Nanobody design against Streptomyces avermitilis holo-[acyl-carrier-protein] synthase

A helical aspartate stood out at this site on holo-[acyl-carrier-protein] synthase, offering a negative charge beside a proline-glycine loop and a patch of leucines. Every structure and binding outcome here was predicted by modelling, and none was measured.

Target sequence: MSIIGVGIDVAEIDRFRASLERTPGLADRLFLERELLLPNGERRGIASLAARFAAKEAVAKALGAPGGLYWTDAEVWVEDSGRPRLRVTGTVAARAAELGVQSWHVSLSHDAGVASAVVVAEG

Starting nanobody: QLQLVESGGGLVQAGGSMRLSCAASRNIDKFSAGWHRQAPGKQRELVAKIFDDRTEYADSVKGRFTISRDNTKNTVYLQMNSLKVEDTAVYYCAALDSSKLRFYWGQGTQVTVSS

Predicted structure:
């Protein structure tokens, strides 16, 4: 297997929160509702959401930053172990298929007011 | 404050249809709205969501359930077709003020699908 692309992104958590507050409907465009909620049904925290936003940006970068990708077509979900995973559909899946991507790897982190994500696309 | 009241639940045979309604106490045009469900012993899960002209569905209900809204009546609907015993759950209406990430929940309505 080979590395097709690598993407990294960093988001300032307070600026991300402010953007959501200022732009009606932005959170709905960025996230599936199941990404907004914890497994127990409570709302996911803003730092965790900022990290997921960074992951979606990192996916786009790993695919060469093409136009026309929908944010919700790159979903971050969590295994029972707590490990984050990527599920791609629609516009993201189509681009990934063009490049021969067969698997994805993601890591998320947040600390010191910033959230970050790294994404690796393998073929 | 925003209050959500569900109606339309009850008993239905497998393969049947049912329509749930959710009345909001005020205008929710700028909110996303949706339905979640919780079966006995399971976690609450998203069933369907609508925001503007976009919808989101759980994989288990795609092609069988349809969410819609009537903003003139502040009401959200869930049309459930080809019902299965696995659809048995309490169904909750939800609305999201996405700028504040604030969820509002109804009290739930029981849907029971018998074989």
């Amino acid at each position: 297997m080979s590395i097709i692309g690598v993407g990294i992104d960093v988001a300032e958590i307070d600026r991300f929160r402010a953007s959501l507050e200022r732009t009606p409907g932005l959170a709905d465009r960025l996230f599936l509702e199941r990404e907004l909620l914890l497994p127990n049904g409570e709302r996911r925290g803003i730092a965790s959401l900022a990290a997921r936003f960074a992951a979606k940006e990192a996916v786009a970068k790993a695919l060469g930053a093409p136009g026309g990708l929908y944010w919700t077509d790159a979903e971050v979900w969590v295994e029972d172990s707590g490990r984050p995973r990527l599920r791609v559909t629609g516009t993201v899946a189509a681009r990934a298929a063009e490049l021969g991507v067969q698997s994805w790897h993601v890591s998320l982190s947040h600390d010191a007011g910033v959230a970050s994500a790294v994404v690796v696309a393998e073929g | 404050q925003l209050q959500l009241v569900e109606s339309g639940g009850g008993l239905v045979q497998a393969g049947g249809s049912m329509r749930l309604s959710c009345a909001a106490s005020r205008n929710i045009d700028k909110f996303s709205a949706g339905w979640h469900r919780q079966a006995p012993g399971k976690q609450r899960e998203l069933v369907a969501k609508i925001f503007d002209d976009r919808t989101e569905y759980a994989d288990s209900v795609k092609g069988r359930f349809t969410i819609s809204r009537d903003n003139t009546k502040n009401t959200v609907y869930l049309q459930m077709n080809s019902l299965k015993v696995e659809d048995t759950a309490v169904y909750y209406c939800a609305a999201l003020d996405s700028s504040k990430l604030r969820f509002y929940w109804g009290q739930g309505t029981q849907v029971t699908v018998s074989s």

Numbering is sequential along each chain and follows no antibody scheme. In the starting model, that aspartate, target D28, accepted hydrogen bonds from binder S32 and S98, while binder K49 formed salt bridges with both it and target E33. Each trial applied its swaps to the parent sequence, meaning the best design up to that point, and was judged against it.

Trial 1. The S99→L/L101→I/F103→L variant was predicted to lose much of its affinity for the target. In the parent's CDR3, S99 had rested against target E21, L101 against target R43 and L49, and F103 against target E33 and L37. The backbone of L101 had also hydrogen-bonded to R43. The swaps removed a hydroxyl, moved a branch point and took away an aromatic ring. The variant could not be placed reliably on the target, and no single swap could be blamed.

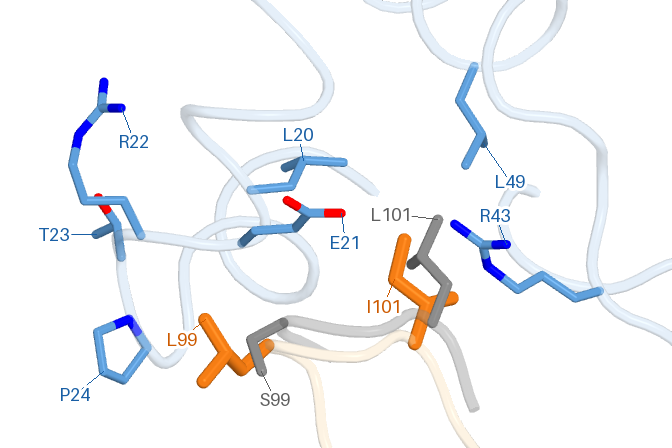
Binder swaps L101→I and S99→L are shown near target E21, R43 and L49, with old side chains gray, new ones orange and target residues blue. In every panel, a dashed line is a polar contact in that particular model; the text goes by what most predictions agree on, which may be fewer bonds.

Trial 2. After L101→I/F103→L, the modelled interface was plausibly far less stable. Binder S99 was left in place, yet no dependable binding geometry emerged. These two CDR3 swaps were therefore enough to harm the starting sequence, perhaps by altering the fit against target R43 and L37 simultaneously.

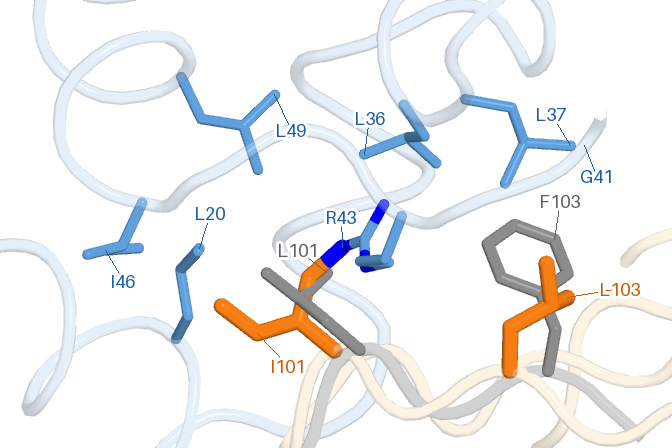
Binder L101→I and F103→L appear beside target L36, L37, R43 and L49.

Trial 3. S98→F/S99→R/F103→L was a large predicted loss for binding. Within CDR3, phenylalanine removed the hydroxyl that had bonded to target D28, and leucine reduced the side chain lying on target E33 and L37. Arginine could in principle have paired with target E21, but the model gave no trustworthy arrangement in which to check.

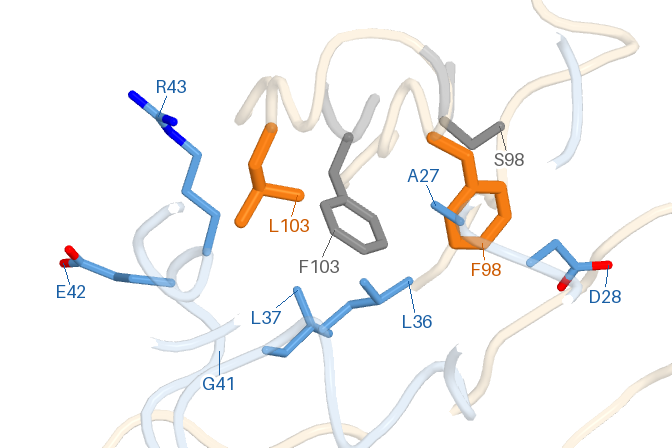
Binder S98→F and F103→L are drawn with target D28, L36 and L37.

Trial 4. The E56→L/S98→F/S99→H variant was expected to bind far more weakly. E56 in CDR2 had touched target L32, hydrogen-bonded to the backbone of target E33 and formed a salt bridge with target R34. Leucine could supply neither polar interaction, and both CDR3 serines became bulky rings. The complex was left uncertain, so the loss of polar partners was only a possible cause.

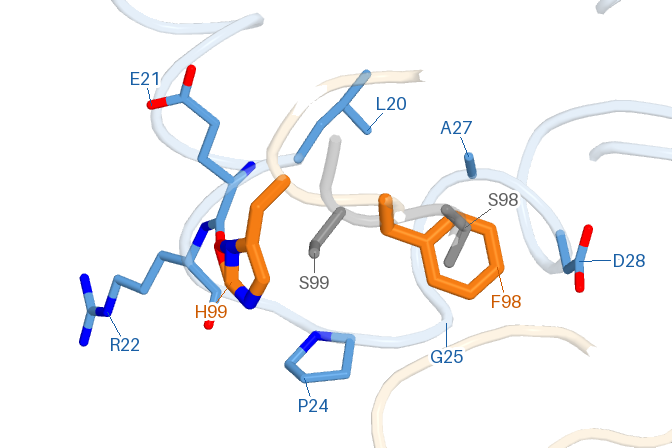
Binder S98→F and S99→H are shown by target E21, P24, G25 and D28.

Trial 5. The computed interface after S98→T/S99→V/L101→I was plausibly more stable. In CDR3, T98 exchanged serine's hydrogen bond to target D28 for one to the backbone of target G25, and nestled against that glycine. V99 stayed on target E21. I101 kept side-chain contact with target R43, lost the backbone bond to it, and touched target L36 instead of L49. Elsewhere, binder S32 gained packing against target D28, binder K49 bonded to that residue's backbone, and framework R44 paired with target E33 as framework H36 and L46 let go of it. All three new side chains were beta-branched and may together have steadied the loop. This variant became the parent sequence.

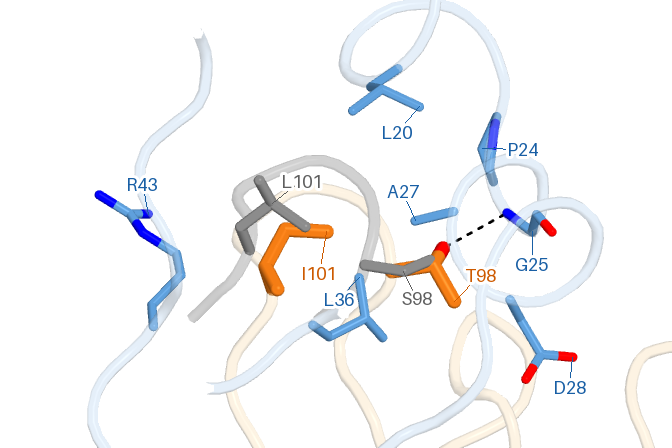
Binder L101→I and S98→T appear with target G25, D28, L36 and R43.

Trial 6. K30→I/T98→S/V99→S was computed to be a heavy loss for binding. K30 in CDR1 had held no steady contact, whereas T98 and V99 had lain against target G25 and E21. Serine kept a hydroxyl at 98, but both positions lost their branching. The variant had no convincing placement, which fitted a role for those branches, although the CDR1 swap could also have contributed.

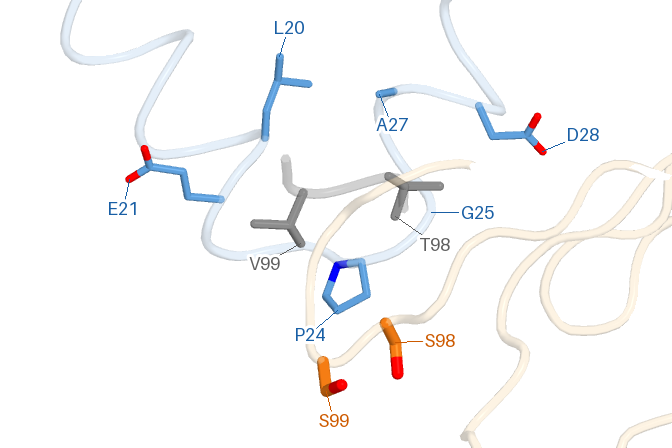
Binder T98→S and V99→S are overlaid on the parent's pose near target E21, G25 and D28.

Trial 7. The D29→I/F103→L variant was predicted to gain affinity. Position 29 in CDR1 made no lasting target contact before or after. L103 in CDR3 retained the ring's contacts with target E33 and L37 but not L36. Binder R44 lost its salt bridge to target E33, and binder R54 its contact with target R29. These losses did not explain the gain. Both swaps were carried forward, so the parent sequence now held the I101 and L103 pair that had fared badly in trial 2, suggesting that its effect depended on the surrounding residues.

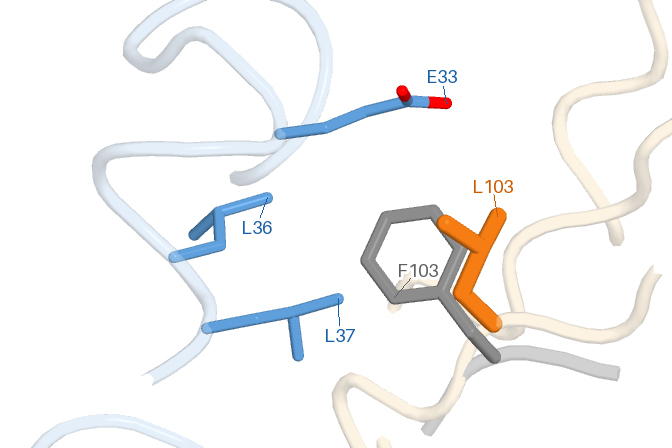
Binder F103→L is shown against target E33, L36 and L37.

Trial 8. With S32→R/K100→E, the interface was plausibly much less stable in the model. S32 in CDR1 had sat against target D28 and hydrogen-bonded to it, while K100 in CDR3 had only grazed target R43. Both new charges looked complementary to those neighbours, yet no reliable complex resulted. Arginine may have been too long for the space that serine occupied.

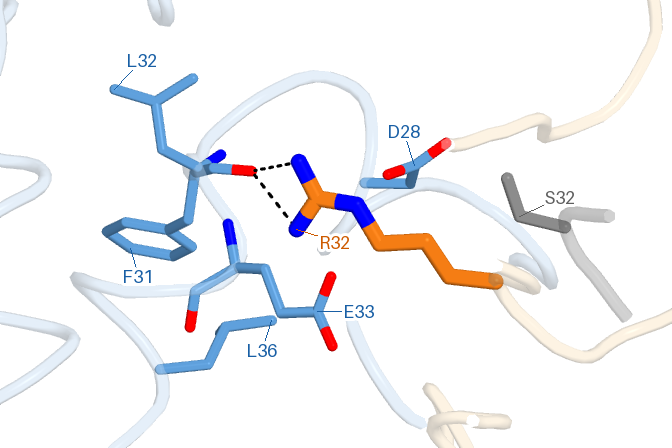
Binder S32→R is drawn among target D28, F31, L32, E33 and L36.

Trial 9. L96→I/K100→T was a major loss for predicted binding. In CDR3, L96 had only brushed target D28 and L36, and K100 had been similarly marginal at target R43. Such light contacts did not account for the result, and the variant's position was unresolved. Added beta-branching here might have changed the loop's shape.

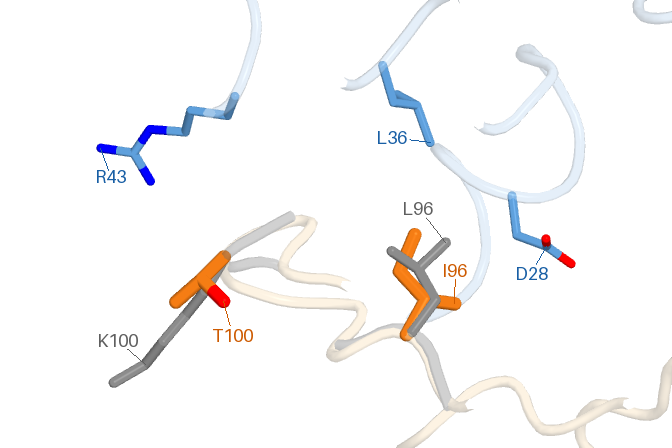
Binder L96→I and K100→T are laid onto the parent's pose beside target D28, L36 and R43.

Trial 10. The S32→T/F51→W variant was computed to lose affinity sharply. Threonine kept a hydroxyl for target D28 but added a methyl group, while tryptophan enlarged the CDR2 ring that had covered target P24 and G25. Crowding at either close contact was a reasonable inference, though the model settled on no clear binding mode.

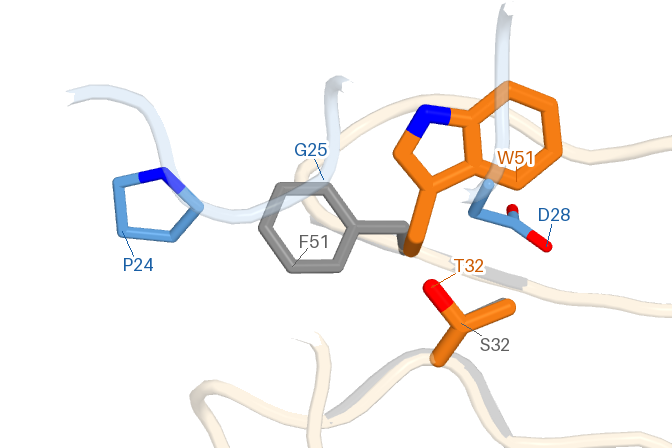
Binder F51→W and S32→T are superimposed on the parent's pose with target P24, G25 and D28.

Trial 11. The predicted interface after K49→Y/T98→Y was plausibly far less stable. Tyrosine in CDR2 could not replace the salt bridge from K49 to target D28. In CDR3, it carried its hydroxyl much farther out than the threonine that had bonded to target G25. Either change might explain why the binder could no longer be positioned with confidence.

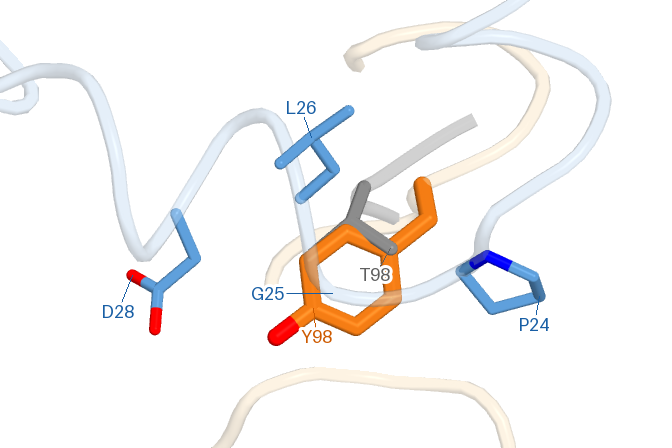
Binder T98→Y is overlaid on the parent's pose next to target P24, G25 and D28.

Trial 12. K30→G/A33→V was a predicted gain for binding. Neither CDR1 position had made steady contact with the target. Afterwards G30 just reached target P24, and V33 still had no regular partner, so direct contacts explained little. Glycine's backbone freedom or valine's extra bulk within the nanobody may have helped seat CDR1, but the two were not separated. Both entered the parent sequence.

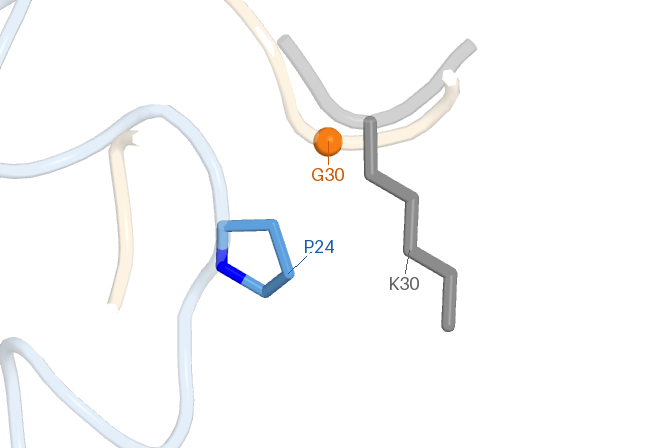
Binder K30→G is shown with target P24.

Trial 13. The F31→Y/L96→F/V99→L variant was predicted to have far lower affinity. F31 in CDR1 had lacked a steady target contact. In CDR3, a ring replaced the leucine that had skimmed target D28 and L36, and a longer side chain replaced the valine resting on target E21 and P24. The extra volume may have disturbed the loop, but no firm model of the complex was available to confirm this.

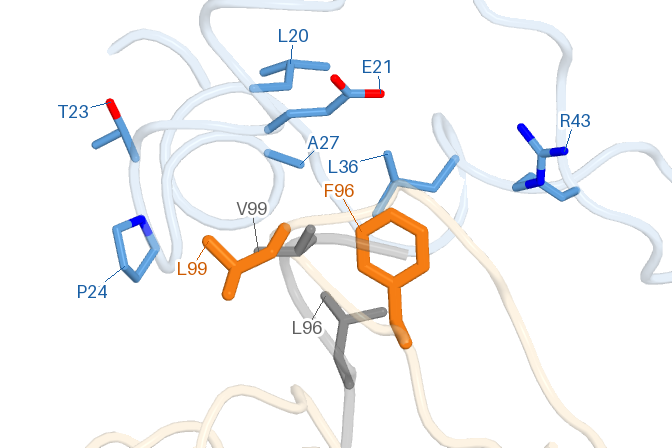
Binder V99→L and L96→F appear near target E21, P24, L36 and R43.

Trial 14. Following R54→P/L103→W, the modelled interface was plausibly much less stable. In the parent sequence, R54 in CDR2 formed a salt bridge with target D28. Proline removed that charge and constrained the backbone, while tryptophan added bulk where CDR3 met target E33 and L37. Either could have been costly, and the variant found no well-defined seat.

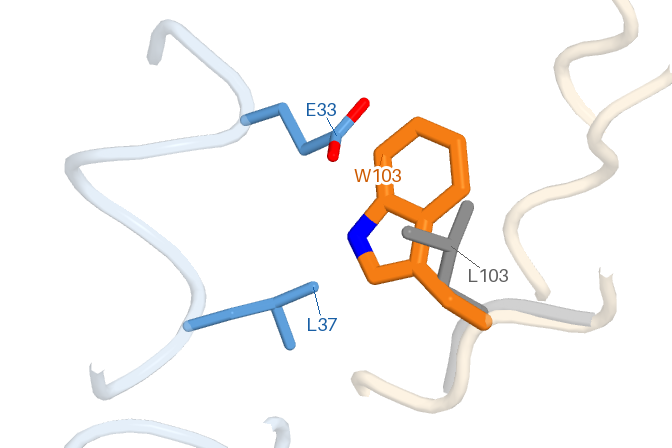
Binder L103→W is laid onto the parent's pose beside target E33 and L37.

Trial 15. L96→H/T98→N was a large computed loss for binding. The binder shifted on the target. In CDR3, H96 went beyond leucine's faint contacts, hydrogen-bonding to target E33 and R43 and pressing against both and target L36. N98 moved its backbone-directed bond and packing from target G25 to P24. Binder H36 regained contact with target E33, binder K49 formed a salt bridge to it, and binder L103 reached target R43. However, target D28 lost its packing with binder S32 and its salt bridge with binder R54, and binder I101 left target L36. The new polar contacts may not have repaid those losses and the cost of shedding water.

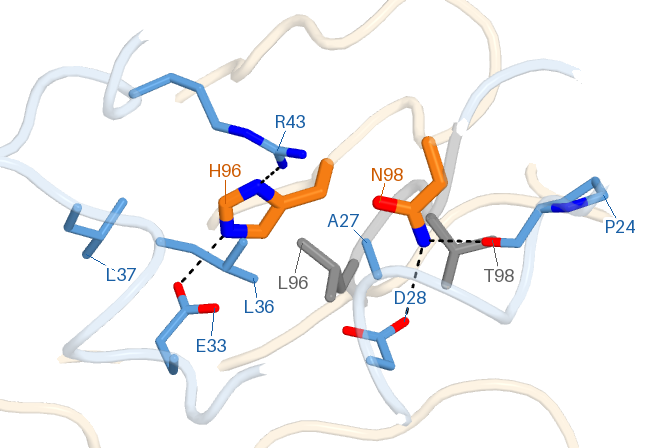
Binder T98→N and L96→H are drawn with target P24, D28, E33, L36 and R43.

Trial 16. The V99→S/L103→W variant was expected to lose a great deal of affinity. Serine offered less nonpolar surface to target E21 and P24, and tryptophan again enlarged the CDR3 contact with target E33 and L37. No credible bound arrangement emerged. Each swap had appeared in an earlier unfavourable combination, but neither was tested alone.

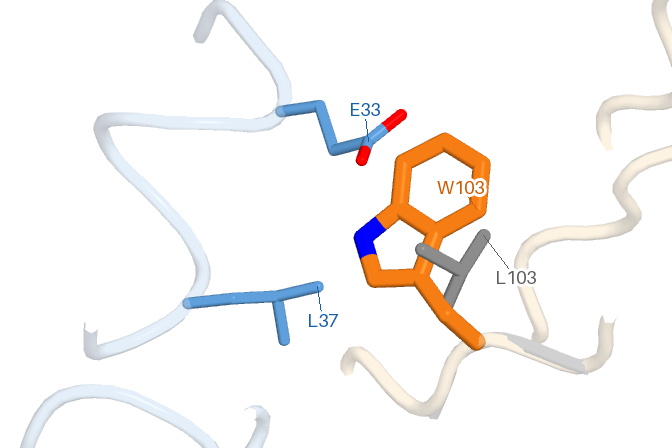
Binder L103→W is superimposed on the parent's pose near target E33 and L37.

Trial 17. After S32→N/V99→Y/I101→W, the computed interface was plausibly far less stable. Each swap enlarged a contacting side chain: CDR1's S32 at target D28, and CDR3's V99 at target E21 and P24 and I101 at target L36 and R43. The binder's orientation became uncertain, possibly because these spots had little spare room.

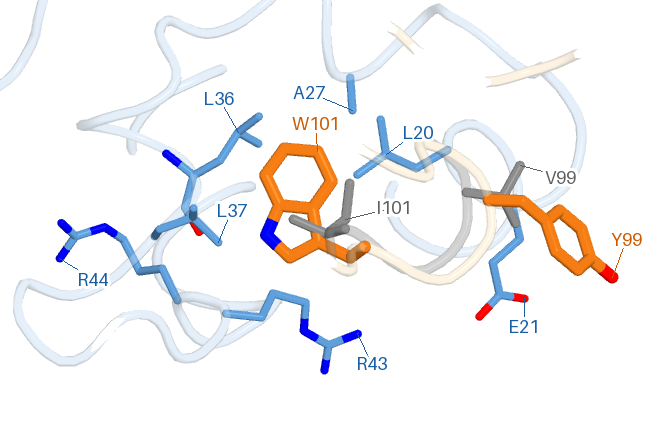
Binder I101→W and V99→Y are overlaid on the parent's pose among target E21, L36 and R43.

Trial 18. L96→Y/L103→Y was a severe loss for modelled binding. Of these CDR3 leucines, L96 had lightly touched target D28 and L36, and L103 had leaned on target E33 and L37. Rigid rings with polar tips may have fitted poorly by the target's leucines, although the variant's own contacts could not be established.

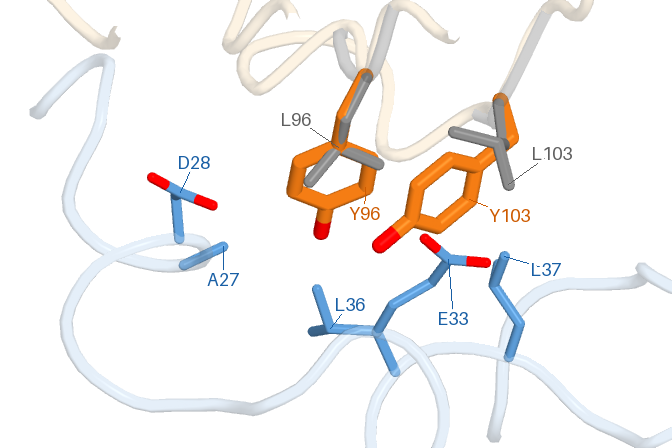
Binder L96→Y and L103→Y are shown with target D28, E33, L36 and L37.

The best design overall came from trial 12. It carried D29→I/K30→G/A33→V/S98→T/S99→V/L101→I/F103→L and was predicted to bind far better than the start, with a confidently modelled interface.

Final nanobody: QLQLVESGGGLVQAGGSMRLSCAASRNIIGFSVGWHRQAPGKQRELVAKIFDDRTEYADSVKGRFTISRDNTKNTVYLQMNSLKVEDTAVYYCAALDTVKIRLYWGQGTQVTVSS

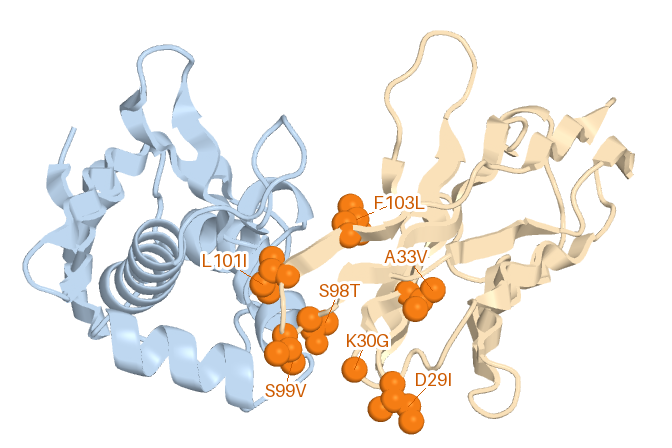
The whole final complex is shown with the target pale blue, the binder pale orange and side chains that differ from the start as orange spheres.

The predictions favoured a binder that surrounded target D28 with a small hydrogen-bond donor, S32, and the positive charges of K49 and R54. Over the target's P24 and G25 loop, they favoured the ring of binder F51 and the short, branched T98, whose hydroxyl could reach the backbone. Compact aliphatic side chains completed the interface: binder V99 on target E21 and P24, I101 on target L36 and R43, and L103 on target E33 and L37. Binder I101 and L103 were favoured only in designs that also had T98 and V99, while I29, G30 and V33 accompanied gains with little or no direct contact.

The predictions disfavoured combinations that enlarged binder S32, replaced L96 or K100, removed the charges at CDR2 positions 49, 54 or 56, or introduced large aromatics at 51, 98, 99, 101 or 103. Because every trial changed several residues, these cautions applied more firmly to the combinations than to any single swap.